# Side-chain replacements in a minibinder against Hda

The target is the DnaA regulatory inactivator Hda from Kiloniellaceae.

Target sequence: MNAARQLPLDLSFRSALGREDFLVAPCNEEAVAWLDKWPVWPSVAMVLHGPHGAGKTHLVNVWREQARASLIEGCDLTVEKVPDLLKDVSAVAVENAQEGNHWEALFHLYNLCKETGKTLLLTALEPPSRWNIDLADLDSRLRTAVSAALKTPEEDLMAALLLKQAADRRLIIGPEVFSYILPRLERNFTAVRDFVARLDAESLAAQRRITIPLAGDVLEALHREKE

Starting binder sequence: MKKEIKELLEDEDSEYVEITINNIEVLLSYFQKDKEIRERWFKEIIKILKEAKKDGIDLDLDDAFMIAFNFARKKKKEEQ

Folding the sequences together gives this model.
Amino acid sequence: MNAARQLPLDLSFRSALGREDFLVAPCNEEAVAWLDKWPVWPSVAMVLHGPHGAGKTHLVNVWREQARASLIEGCDLTVEKVPDLLKDVSAVAVENAQEGNHWEALFHLYNLCKETGKTLLLTALEPPSRWNIDLADLDSRLRTAVSAALKTPEEDLMAALLLKQAADRRLIIGPEVFSYILPRLERNFTAVRDFVARLDAESLAAQRRITIPLAGDVLEALHREKE
Amino acid sequence: MKKEIKELLEDEDSEYVEITINNIEVLLSYFQKDKEIRERWFKEIIKILKEAKKDGIDLDLDDAFMIAFNFARKKKKEEQ
């Protein structure tokens, strides 16, 4: 199995977004590619959409550090806040832009970004066509904007995130323990983060190696706390 | 092969490098059960790190995880 070992090495994708807490996978690769092309987008705005736990906030935070973008929640956006959002920045992120009753404010922000050569990153659960925007000019502009979907993490991304986060905390996870943990984790970034943090704390407190019984205790404890 | 990765990443904390190499082994073994094939994947990872260093591209431990992850993904696609 030698020819299939040619590597999909495009190392350039990492330079735009940084490296911490970030792995490219099929569930996010289109979104990462567009964020990596910033500030050269074919539209004023980009829409990043997907379900909760798919990593939208994580990618926005990684991108914002490089873009030095201001941030606001969609439900907090008002016309009066727009000037401060654009002050001394090249870009603005609006998280959960589908939420709230502020289409006029968003349209104002969009137009000022266009007029001043600044860019706008919007996040939502659904693509703009499903936002029920009752301001026709805004609706038409967002429907033609760059749009990328995020999906819930697949098993391969979950595996890599679990092992990377464990290594960051100097936790040694053997193959049998890893195989026990992975199928029992909920498929979202928060589940991995919370599990690794709790596993770290429990291993330290008990001065125990990472074993299947310890991992099982952590999984059960986290499940109980959600009840 | 582990010694060679450690030499390529000598500027990193040695404990962190050791644990990261272990976790790369776990990642690859989860997606590929054939030990001989996993060793070939490790050799390719080392080759990539060497070529990047020779070309002045600075790769670190996160890059090593990314390379291993792409190898794991490639085998998963081949089985589908």

All structures here are computed models, so every effect on binding is a prediction and not a measurement.

## Round 1: L to F at position 27

The first replacement is L to F at position 27, in the binder's second helix, where leucine rests against the target's A159 and L163. Predicted binding is essentially unchanged, and the starting design remains the baseline.

Phenylalanine keeps those contacts and also reaches the target's D156 and A160. The binder shifts, however, and its V26 loses contact with the target's L163. What the larger ring gains may be offset by what its neighbors give up.

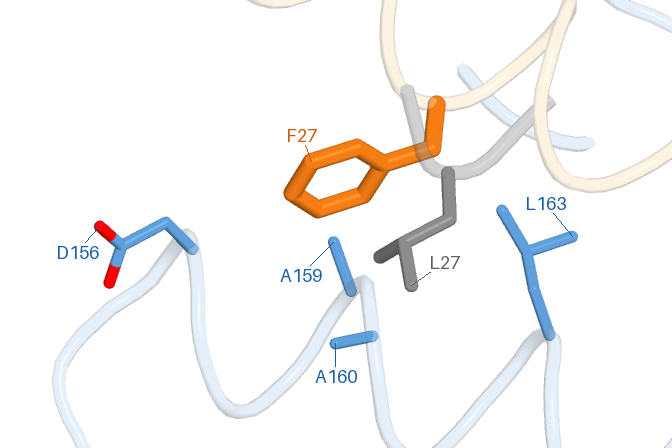
L to F at position 27 is shown with the old side chain in gray, the new one in orange, and target residues D156, A159, A160 and L163 in blue. Dashes in these pictures mark polar contacts in a single prediction; only those that persist from model to model count as bonds in the text.

## Round 2: L to I at position 59

Binder L59 lies in a loop and touches the target's L11. Replacing it with isoleucine is predicted to improve binding, and this design becomes the baseline.

Isoleucine itself makes no lasting contact with the target, but the binder settles differently. Its Y16 trades a hydrogen bond to the target's D168 for one to R170, and its Y30 gains packing and a hydrogen bond with the target's D156. The benefit therefore seems indirect. Isoleucine branches closer to the backbone than leucine does, which may alter the loop and the seating of the helices.

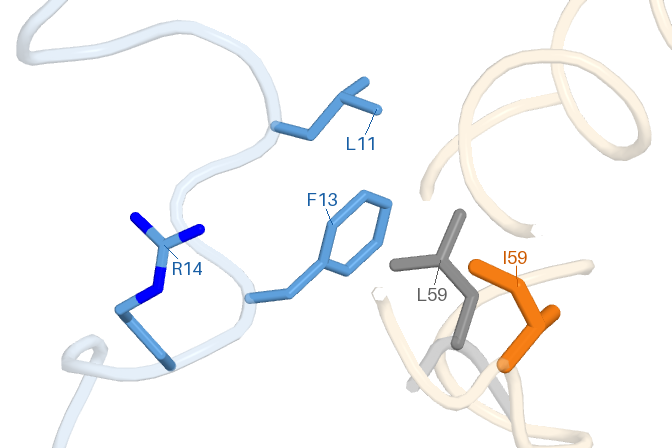
L to I at position 59 is shown near target residues L11, F13 and R14.

## Round 3: E to K at position 10

This replacement reverses the charge of binder E10, a loop residue with no stable target contact. The prediction stays about level, and the baseline is kept.

Lysine finds no partner on the target either. Charge probably matters little this far from the interface.

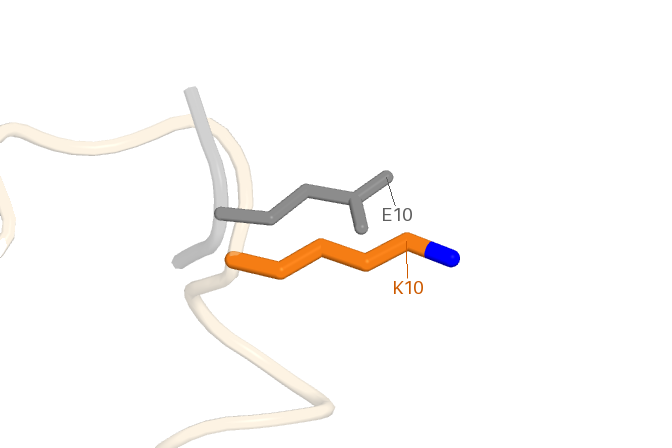
E to K at position 10 is shown, with no target residue near enough to draw.

## Round 4: Y to T at position 16

Binder Y16, in the second helix, lies against the target's R170 and forms a hydrogen bond with it. With threonine in its place, the design comes out roughly even in the prediction, so tyrosine stays.

The shorter side chain only grazes R170. The tyrosine's contacts look useful, but this result suggests that they are not essential.

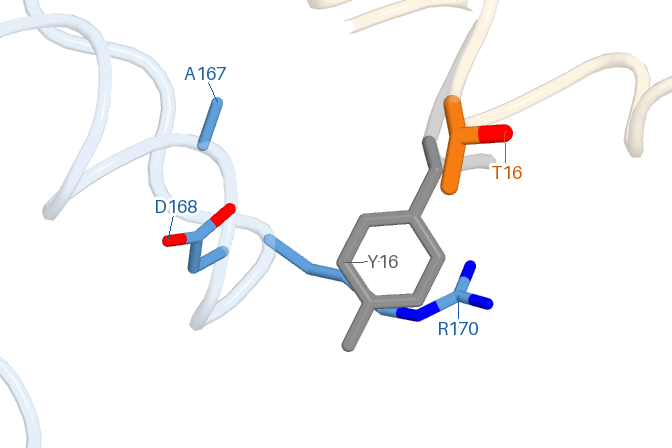
Y to T at position 16 is shown beside target residues A167, D168 and R170.

## Round 5: V to T at position 26

Binder V26, also in the second helix, sits against a nonpolar patch formed by the target's L163, P175 and F178. Replacing it with threonine is predicted to impair binding severely, and the baseline stands.

Threonine still touches P175 and F178 but loses L163. The binder moves, breaking the hydrogen bonds from its Y16 to the target's R170 and from its Y30 to the target's D156. Threonine has nearly the shape of valine, with a hydroxyl in place of one methyl group, so the likely cost is putting a polar group against a greasy surface.

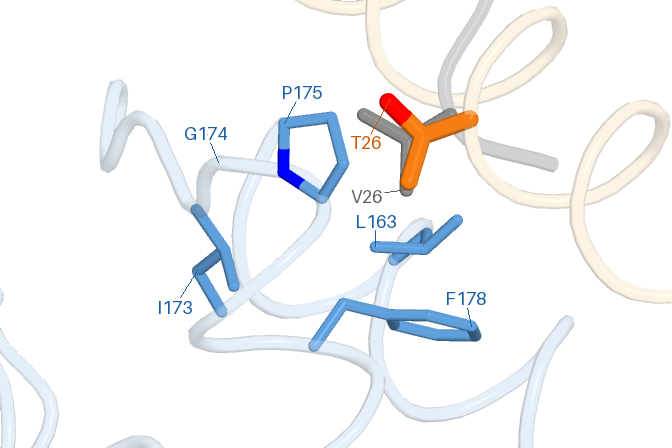
V to T at position 26 is shown among target residues L163, I173, G174, P175 and F178.

## Round 6: F to L at position 69

In the binder's fourth helix, F69 contacts the target's D156, L157 and A160. Leucine here makes little difference to predicted binding and is not carried forward.

It reaches the same residues, which suggests that an aromatic ring is unnecessary. Nearby, the target's D156 exchanges partners, gaining a salt bridge to binder R73 while losing one to binder K76 and its hydrogen bond to binder Y30.

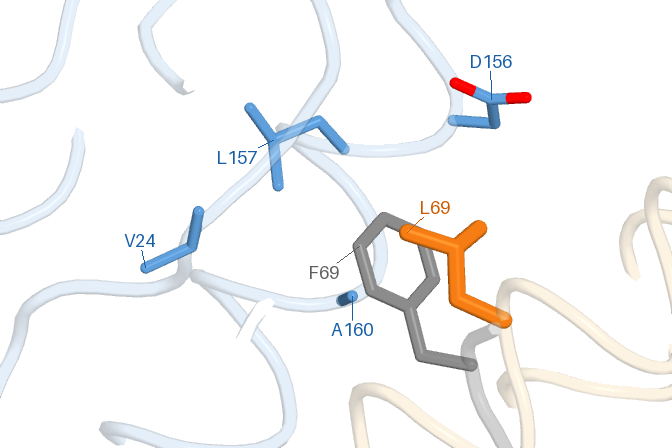
F to L at position 69 is shown with target residues V24, D156, L157 and A160.

## Round 7: Y to S at position 16

Serine now replaces the binder tyrosine that packs against and hydrogen bonds to the target's R170. The design comes out far behind in the prediction, leaving the baseline in place.

Like threonine, serine hardly reaches R170, so losing that contact cannot by itself explain the outcome. This time the binder also shifts, and its Y30 loses packing against the target's E155 and D156, along with the hydrogen bond to D156. Threonine's extra methyl group may help preserve the local structure, but the contacts do not establish why the two differ.

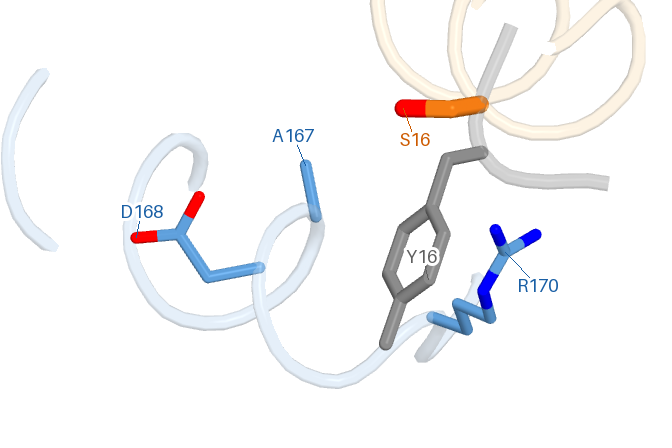
Y to S at position 16 is shown beside target residues A167, D168 and R170.

## Round 8: V to A at position 26

This round shortens the binder valine that touches the target's L163, P175 and F178 to alanine. The replacement is predicted to impair binding greatly, and valine is retained.

Alanine contacts the target's G174, P175 and F178 but not L163. As the binder repositions, its N23 gives up a hydrogen bond to the backbone of the target's L163 and bonds to the backbone of L171 and I173 instead. Being nonpolar is apparently not enough, and a lone methyl group probably leaves the site underfilled.

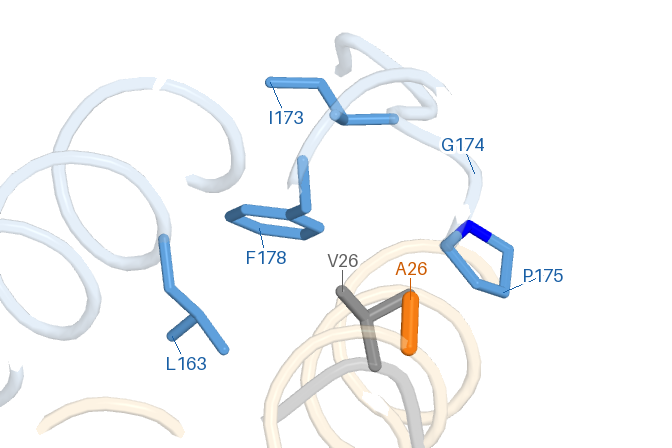
V to A at position 26 is shown among target residues L163, I173, G174, P175 and F178.

## Round 9: V to M at position 26

Methionine offers a longer, more flexible side chain where binder V26 meets the target's L163, P175 and F178. It falls far behind in the prediction, and the baseline holds.

Methionine keeps all of valine's partners and adds the target's I173 and G174. Yet the binder is displaced, and its Y16 and Y30 lose their hydrogen bonds to the target's R170 and D156, respectively. The extra length seems to be accommodated at the expense of the rest of the helix, so touching more of the target need not mean fitting it better.

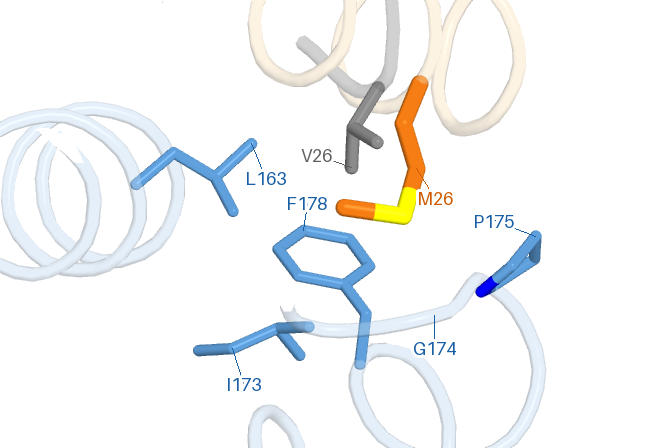
V to M at position 26 is shown among target residues L163, I173, G174, P175 and F178.

## Round 10: V to Y at position 26

Tyrosine brings a bulky ring to the spot where binder V26 rests on the target's L163, P175 and F178. This replacement is predicted to impair binding sharply and is set aside.

The ring touches P175 and F178, and the side chain forms a hydrogen bond with the target's S179. Contact with L163 disappears, as does binder N23's hydrogen bond to that residue's backbone. Taken together, the variants suggest that this site selects for both valine's compact size and its nonpolar character.

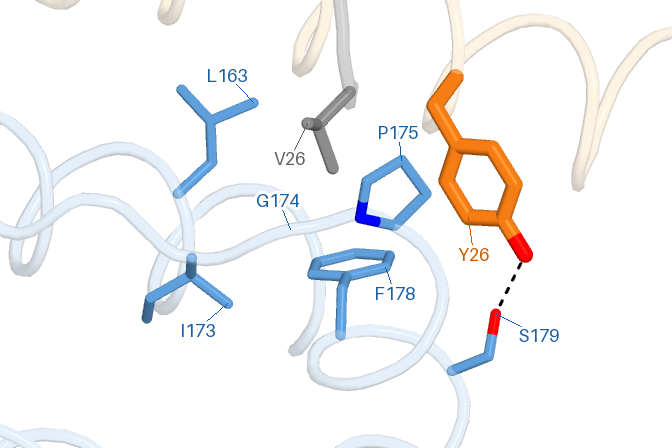
V to Y at position 26 is shown among target residues L163, I173, G174, P175, F178 and S179.

## Round 11: I to F at position 67

Binder I67, in the fourth helix, packs against L11 and F13 near the target's N terminus. Phenylalanine leaves predicted binding about where it was, and the baseline is unchanged.

The ring loses those contacts and merely brushes the target's P8, which binder I48 now touches. This stretch of the target may be flexible enough to rearrange at little cost.

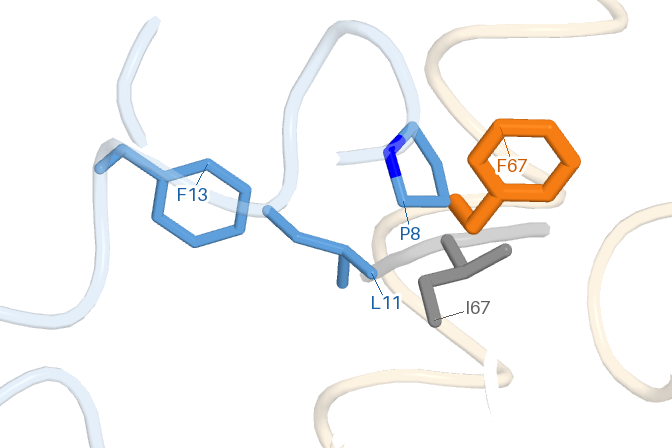
I to F at position 67 is shown near target residues P8, L11 and F13.

## Round 12: M to L at position 66

The neighboring binder residue, M66, contacts the target's L23. Its replacement with leucine comes out about even in the prediction, so methionine remains.

Leucine preserves the L23 contact, although binder D63 no longer packs against the target's F13. Either nonpolar side chain appears adequate here.

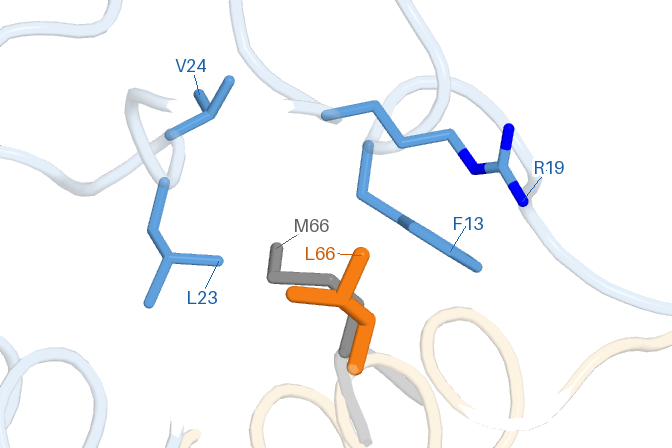
M to L at position 66 is shown with target residues F13, R19, L23 and V24.

## Round 13: N to M at position 23

Binder N23, in the second helix, lies against the target's L163 and hydrogen bonds to its backbone. Methionine at this position is predicted to impair binding by a wide margin, and asparagine is kept.

Methionine touches the target's L163 and I173 but has no amide to make the hydrogen bond. The binder shifts, separating its I19 from the target's A167 and its V26 from the target's L163. Asparagine probably fixes the helix in place through a directional bond that nonpolar packing cannot supply.

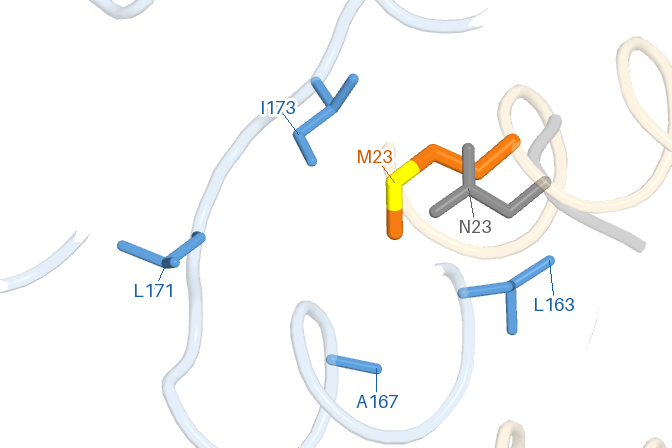
N to M at position 23 is shown with the old binder superimposed on the new pose, beside target residues L163, A167, L171 and I173.

## Round 14: D to S at position 63

Binder D63, in the fourth helix, touches the target's F13 and forms a salt bridge with its R19. Serine has no appreciable effect on predicted binding, and the baseline continues.

The salt bridge is gone and F13 is only lightly touched, while binder N22 and L61 gain contacts with the target's I172 and A167, respectively. These may compensate, or the salt bridge may contribute little, as is common for ion pairs exposed to water.

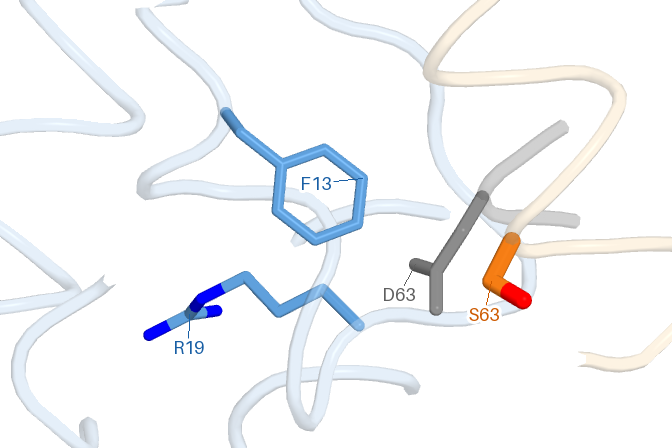
D to S at position 63 is shown near target residues F13 and R19.

## Round 15: R to M at position 73

Farther along the fourth helix, binder R73 makes only glancing contact with the target's V24, A25, P26, E154 and D156. With methionine here, the design comes out ahead in the prediction and becomes the baseline, retaining I59.

Methionine packs against the target's P26 and D156. An uncharged, flexible chain plausibly suits the proline ring better than an arginine with no steady salt bridge. More distant changes may also contribute: binder N23 gains a hydrogen bond to the backbone of the target's L171, and binder Y16 switches its hydrogen bond from the target's R170 back to D168.

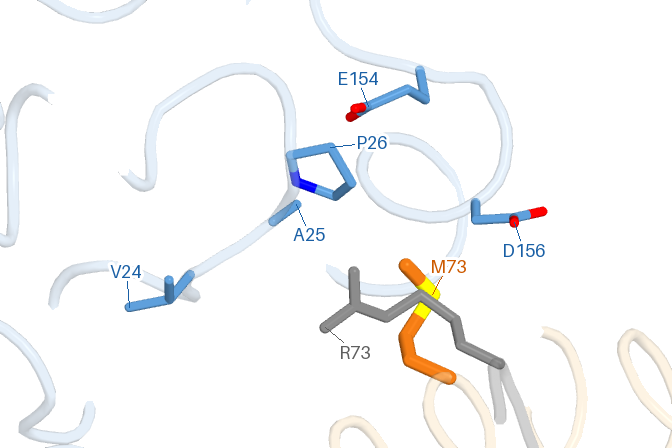
R to M at position 73 is shown with target residues V24, A25, P26, E154 and D156.

## Round 16: V to M at position 26

This replacement returns on the baseline carrying M73, where binder V26 still contacts the target's L163, P175 and F178. It is predicted to impair binding heavily, and the baseline is kept.

No reliable bound arrangement emerges, so methionine's contacts cannot be described. The outcome agrees with the earlier inference that the site favors a compact side chain.

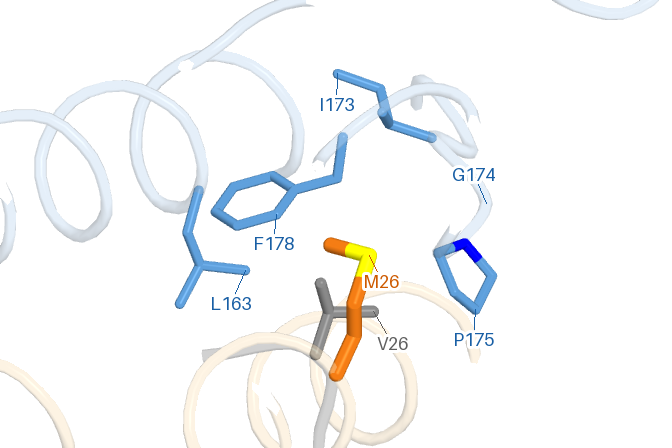
V to M at position 26 is shown with target residues L163, I173, G174, P175 and F178.

## The resulting design

The best design carries L to I at position 59 and R to M at position 73. It comes out far ahead of the starting binder in the prediction, and its interface is modeled with confidence.

Final binder sequence: MKKEIKELLEDEDSEYVEITINNIEVLLSYFQKDKEIRERWFKEIIKILKEAKKDGIDIDLDDAFMIAFNFAMKKKKEEQ

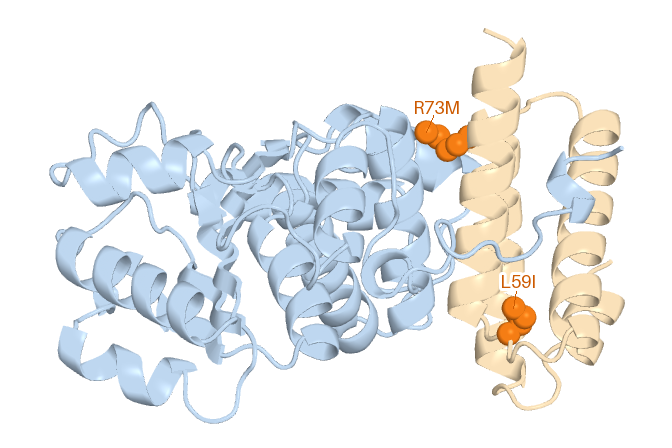
The whole final complex is shown with the target in pale blue, the binder in pale orange, and the side chains changed from the start as orange spheres.

## What Hda wants from a binder

The predictions favor a precisely seated second helix. Binder position 26 calls for compact, nonpolar valine against the target's L163, P175 and F178. Position 23 favors asparagine, which in the final model hydrogen bonds to the backbone of the target's L163, L171 and I173. Position 16 accepts tyrosine or threonine near the target's R170, and position 27 accepts leucine or phenylalanine over its A159 and L163. Binder I19 and Y30 also pack along this face, with Y30 hydrogen bonding to the target's E155 and D156, though neither is tested by replacement.

The fourth helix appears more tolerant, accepting alternative nonpolar side chains at positions 66, 67 and 69 and the loss of charge at 63. The predictions prefer methionine to arginine at position 73, beside the target's P26, and isoleucine to leucine at loop position 59, where the effect seems indirect.

They argue against smaller, larger or polar replacements at position 26, methionine at 23 and serine at 16. Above all, they disfavor gaining local contacts at the cost of unseating the second helix.